# Side-chain requirements for a nanobody against a Parcubacteria Nudix protein

A protein surface that mixes exposed hydrocarbon with charge poses two problems at once: a binder must fit the nonpolar side chains closely enough to displace water, while leaving charges and backbone groups either solvated or paired. The site considered here, on a Nudix hydrolase domain-containing protein from the Parcubacteria group, presented leucines and phenylalanines on its strands and C-terminal tail, with acidic and basic residues nearby. All structures and binding effects described here were computed, and however reasonable they appear, none was measured.

Target sequence: MVERKNCKRIVVIAAITPEKEIILEKIFRVPFKDYIIELPAGLMDIEGESEESAAKRELLEETGYAIDEMLFLDAGPFNTGLLKDELAIYLGLNARKIKEPELESSEDLTVIKVPLKNLLNFLATSRLKHDIKIPAVLAHLAARGLFI

Starting nanobody: QVQLVESGGGLVQAGGSLRLSCAVSGRILRILQMGWFRQAPGKEREFVATIWWSDGSTLYADSVKGRFTISRDTAKNMVFLQMNSLKIEDTALYYCAVAAIIDSDDGSRLVLQPYWGQGTQVTVSS

Residues are numbered sequentially along each chain, not by an antibody scheme. Each step mutated the baseline, meaning the best nanobody up to that point.

## CDR3 along the target's strand and helix

Step 1 combined R109Y, L110K and L112E in CDR3, and predicted affinity was much lower. In the baseline, binder Arg109 formed a salt bridge with target Glu51, Leu110 lay against target Glu69 and Leu71, and Leu112 against target Arg144 and Leu146. Both binder leucines also made backbone hydrogen bonds to the target. The variant could not be placed reliably. Charging two packed leucine positions probably carried a desolvation cost, although the three mutations were not separated here.

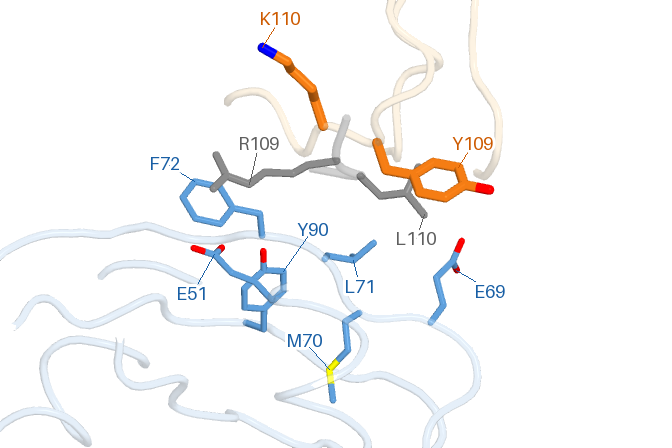
R109Y and L110K, overlaid on the baseline pose near target Glu51, Glu69, Leu71 and Phe72, with old side chains gray, new ones orange and target residues blue. Only one of the repeated predictions is pictured each time, with dashes for its possible hydrogen bonds; the text follows the consensus of the predictions, so the two can differ.

In step 2, P114W gave a much lower predicted affinity. The proline, late in CDR3, had rested against Arg144 of the target helix, and no dependable binding geometry emerged with tryptophan. The large indole may not have fitted there.

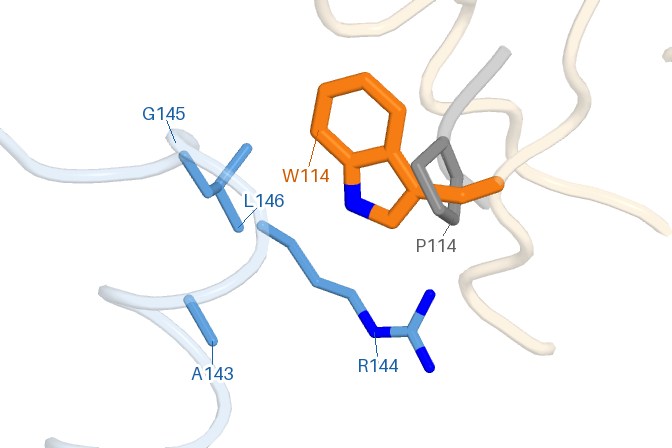
P114W beside target Ala143, Arg144, Gly145 and Leu146.

P114A, in step 3, left predicted affinity about the same and was not retained. Alanine kept the contact with target Arg144, while several binder contacts around target Leu146 and Phe147 were redistributed. The proline ring therefore seemed dispensable when its replacement was small.

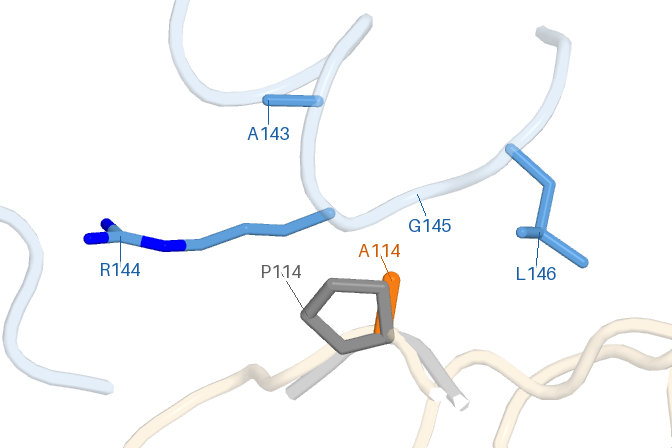
P114A beside target residues Ala143 to Leu146.

Step 4 tested R109Y alone; predicted affinity was essentially unchanged, and arginine stayed. Tyrosine preserved packing against target Phe72 and gave up the salt bridge to target Glu51, but it also removed a positive charge from the vicinity of target Arg9. These effects may have cancelled. The result pointed to the leucine mutations as the likelier cause of the loss in step 1.

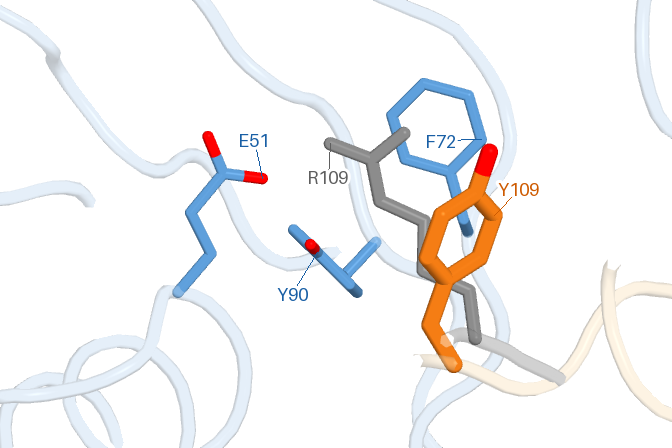
R109Y with target Glu51, Phe72 and Tyr90.

## CDR1, CDR2 and the surface around the target's tail

With R30V in step 5, predicted affinity was lower. Arg30 in CDR1 had paired with Glu69 in a target loop, whereas valine made no persistent contact. A short, neutral side chain presumably offered nothing to replace the salt bridge.

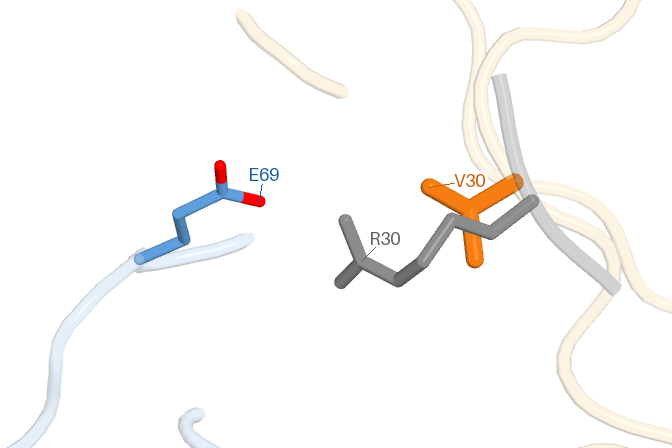
R30V and target Glu69.

Step 6 introduced Q33F, T50I and A99M, one in each CDR, and predicted affinity was far lower. Binder Gln33 had packed against target Leu146 and hydrogen-bonded to the backbone of target Phe147. Binder Thr50 had only grazed that phenylalanine, and Ala99 had sat against target Gly145. No reliable complex was obtained. Loss of the hydrogen bond and crowding of the tail were both plausible causes, but no single mutation could be blamed.

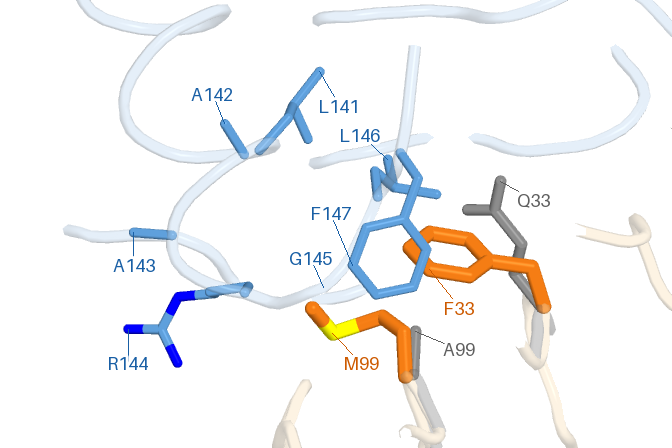
Q33F and A99M, overlaid on the baseline pose along target residues Leu141 to Phe147.

The combination of T50D, D55N and L110G in step 7 also lowered predicted affinity sharply. The variant's position on the target was uncertain, so only the old contacts offered clues. T50D put a charge near target Phe147, D55N neutralized the partner of target Lys20, and L110G removed the side chain covering target Leu71. Glycine might also have loosened the backbone that hydrogen-bonded to target Phe72.

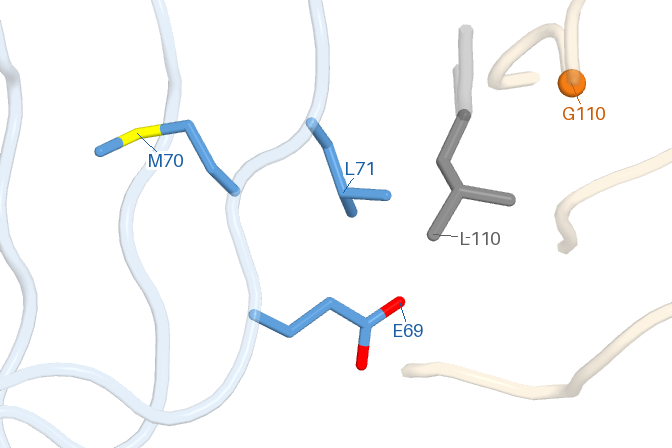
L110G with target Glu69, Met70 and Leu71.

Step 8 made the CDR2 mutation W52D, for which predicted affinity was lower. The tryptophan had spanned target Lys20 and Leu146, and the aspartate variant had no well-defined pose. Although a carboxylate can pair with lysine, it probably could not substitute for the broad nonpolar face of the indole.

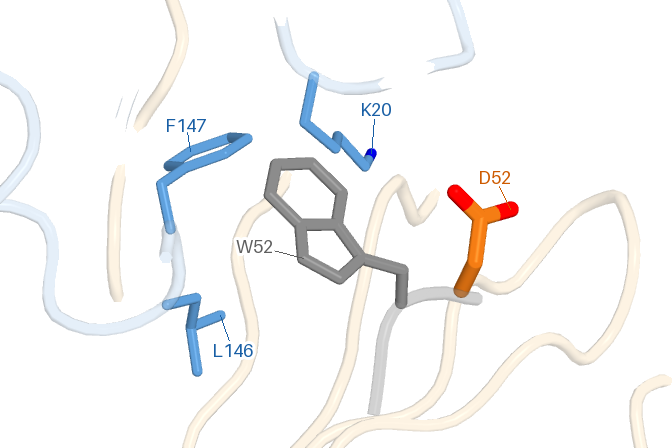
W52D near target Lys20, Leu146 and Phe147.

## The leucine patch and its charged flanks

Step 9 made the CDR3 mutation L112I, for which predicted affinity was higher, and the variant became the baseline. Isoleucine retained the packing and backbone hydrogen bond with target Arg144, but contacted target Leu71 in place of Leu146. Elsewhere, binder Trp52 reached target Leu93, while binder Asp55 and Leu59 lost their respective contacts with target Lys20 and Ile148. Branching nearer the backbone may have fitted this patch well enough to outweigh those losses.

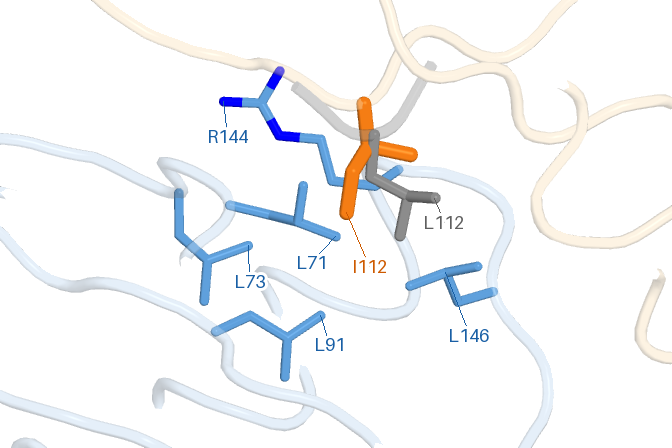
L112I among target Leu71, Leu73, Leu91, Arg144 and Leu146.

In step 10, D55E, I101V and R109K together raised predicted affinity, and all were carried forward. Binder Glu55, one methylene longer than aspartate, restored the salt bridge to target Lys20, and Val101 still touched target Leu71. Binder Lys109 kept the contacts with target Glu51 and Phe72 without the close approach to target Arg9. The contact of binder Trp52 with target Leu93 disappeared. Better charge pairing was a reasonable explanation, although the individual contributions remained unresolved.

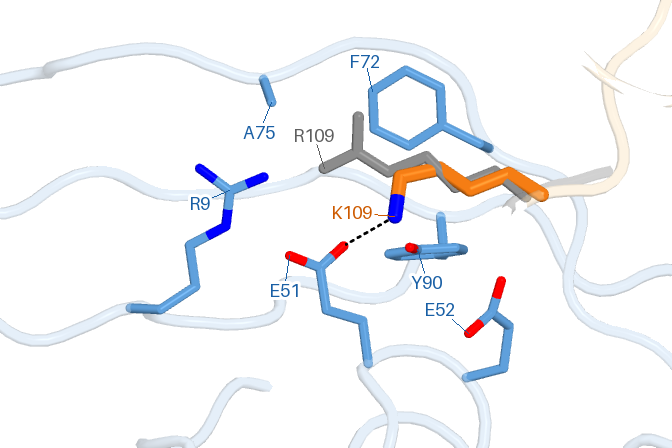
R109K with target Arg9, Glu51, Glu52, Phe72 and Tyr90.

L32I, in CDR1, gave a higher predicted affinity in step 11 and joined the baseline. The leucine had by then been touching target Leu71, Leu93 and Leu146; isoleucine kept the latter two. Binder Leu59 gained contact with target Phe147, and binder Pro114 with target Gly145. The local contacts did not explain the gain, but the altered shape may have seated the target's tail better.

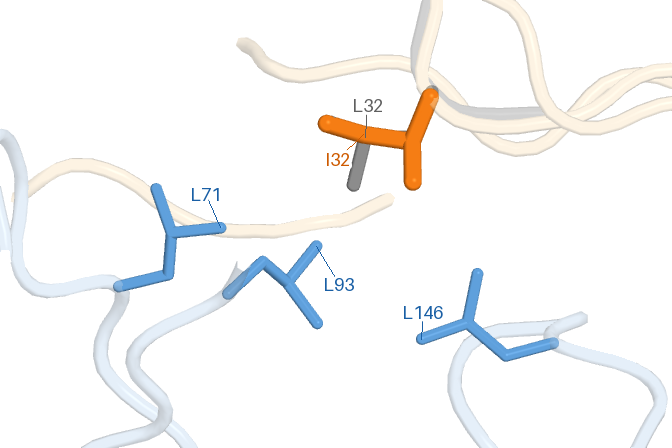
L32I against target Leu71, Leu93 and Leu146.

After K109Y in step 12, predicted affinity was lower. Tyrosine packed against target Phe72 and Tyr90 but could not form the salt bridge with target Glu51. In step 4, the same residue had matched arginine. A consistent reading was that arginine's attraction to Glu51 had been offset by repulsion from target Arg9, whereas lysine provided a net benefit that aromatic packing did not replace.

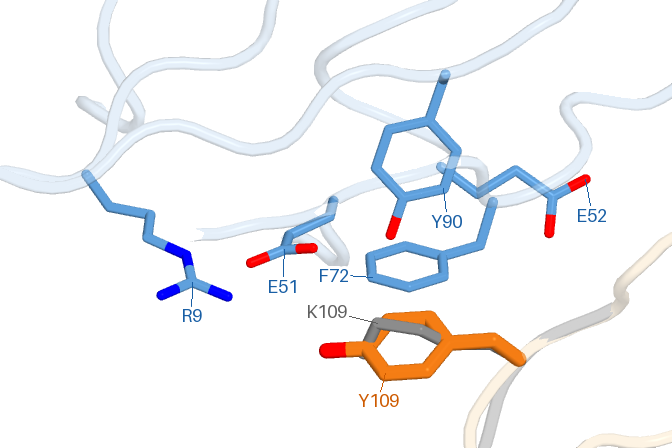
K109Y with target Arg9, Glu51, Phe72 and Tyr90.

## The C-terminal tail and the region of target Lys20

Step 13 tested Q33M, and predicted affinity was much lower. Methionine touched target Leu146 but lacked glutamine's hydrogen bond to the backbone of target Phe147. Binder Trp52, Leu59 and Pro114 also lost contacts with the tail, although Ala99 gained contact there. Because the two side chains are similar in size, the result suggested that the amide helped hold the tail in position.

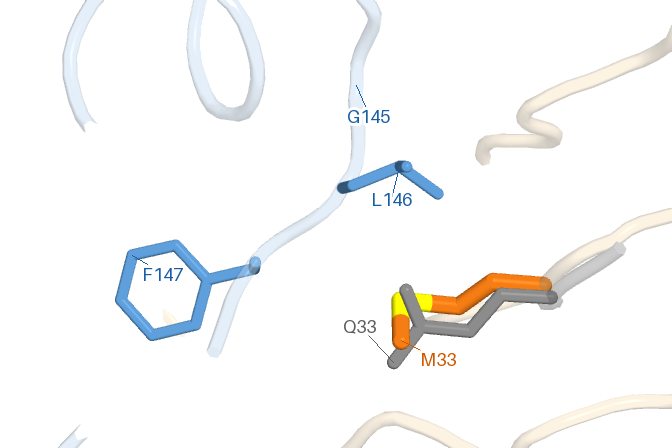
Q33M beside target Gly145, Leu146 and Phe147.

W52L followed in step 14, with far lower predicted affinity. Where tryptophan had contacted target Lys20, Leu146 and Ile148, leucine only brushed the lysine. Other tail contacts were lost, as was the salt bridge between binder Lys109 and target Glu51. Taken with W52D, this implied that the position needed the reach of the indole, and that hydrophobicity alone was insufficient.

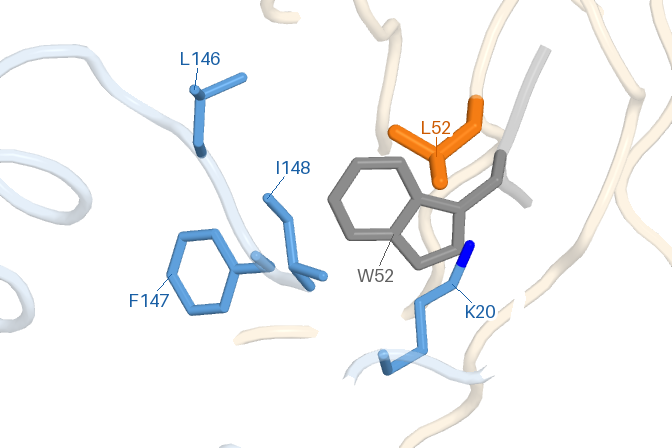
W52L with target Lys20, Leu146, Phe147 and Ile148.

In step 15, E55W lowered predicted affinity substantially. Tryptophan spread over target Pro18, Lys20, Leu93 and Asn94, replacing the salt bridge to Lys20 with packing. Since step 9 had tolerated loss of that bridge, the bulky ring probably imposed a further cost, perhaps by shielding polar groups from water.

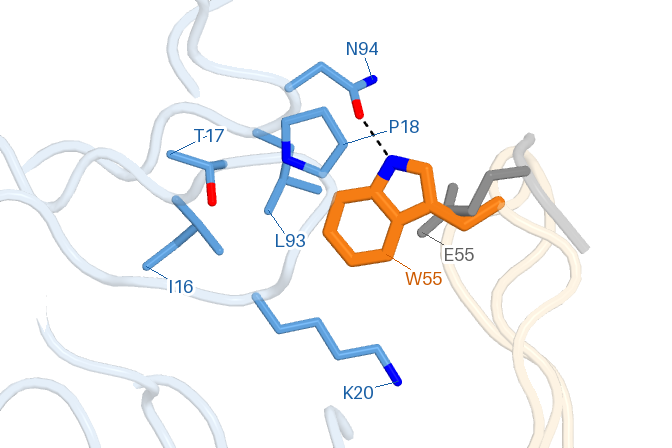
E55W near target Pro18, Lys20, Leu93 and Asn94.

For P114F, in step 16, predicted affinity was lower. Like proline, phenylalanine contacted target Arg144 and Gly145. However, binder Ile112 lost its backbone hydrogen bond to Arg144, and target Leu146 exchanged its contact with binder Ala99 for one with Gln33. Together with the alanine and tryptophan variants, this suggested that bulk here disturbed the neighboring CDR3 backbone.

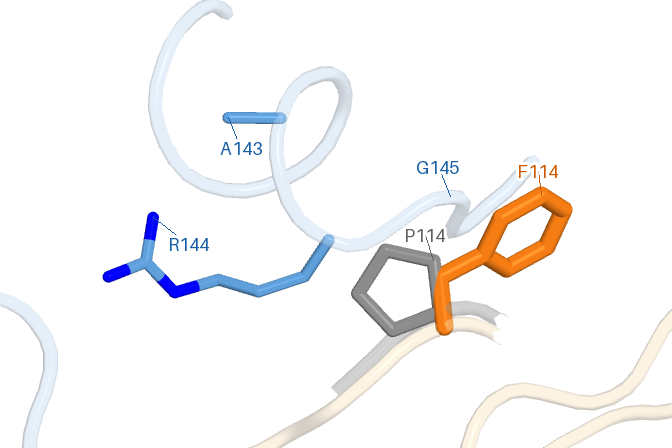
P114F beside target Ala143, Arg144 and Gly145.

Step 17 introduced I32T, and predicted affinity was much lower. Threonine kept contact with target Leu146 but no longer reached target Leu93, and contacts along the tail shifted. It shares isoleucine's β-branching but is shorter and polar, so branching apparently helped only when accompanied by enough hydrocarbon.

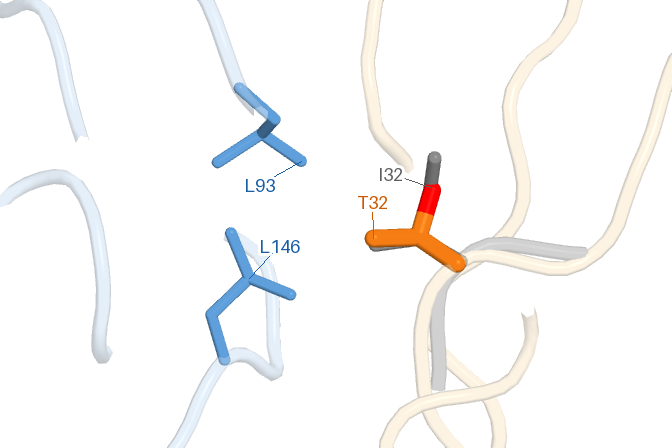
I32T against target Leu93 and Leu146.

## The assembled interface

The best design was the baseline established in step 11, carrying L32I, D55E, I101V, R109K and L112I. Its predicted affinity was much higher than that of the starting nanobody, and its interface was modelled with confidence.

Final nanobody: QVQLVESGGGLVQAGGSLRLSCAVSGRILRIIQMGWFRQAPGKEREFVATIWWSEGSTLYADSVKGRFTISRDTAKNMVFLQMNSLKIEDTALYYCAVAAVIDSDDGSKLVIQPYWGQGTQVTVSS

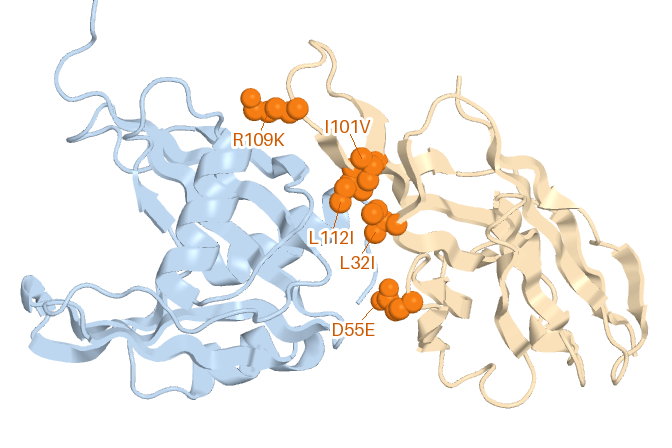
The whole final complex, with the target pale blue, the binder pale orange and side chains that differ from the start shown as orange spheres.

The predictions favored a closely fitted nonpolar center. Isoleucine was preferred to leucine at binder position 32, against target Leu93 and Leu146, and at 112, against target Leu71 and Arg144. The target's tail was best served by the broad ring of binder Trp52 and the hydrogen-bonding amide of Gln33. Binder Phe37, Phe47 and Leu59 surrounded target Phe147, and binder Leu110 covered target Leu71 while pairing with the backbone of Phe72, although none of these four positions was tested alone.

Around that center, the predictions favored complementary charges: binder Arg30 for target Glu69, Glu55 for target Lys20, and Lys109 for target Glu51. Binder position 114 was best kept compact, as proline or alanine. The changes to avoid, on these predictions, were polar or charged residues at the packed nonpolar positions, a smaller side chain at 52, loss of the amide at 33, and large aromatic rings at 55 or 114, even where they touched more of the target.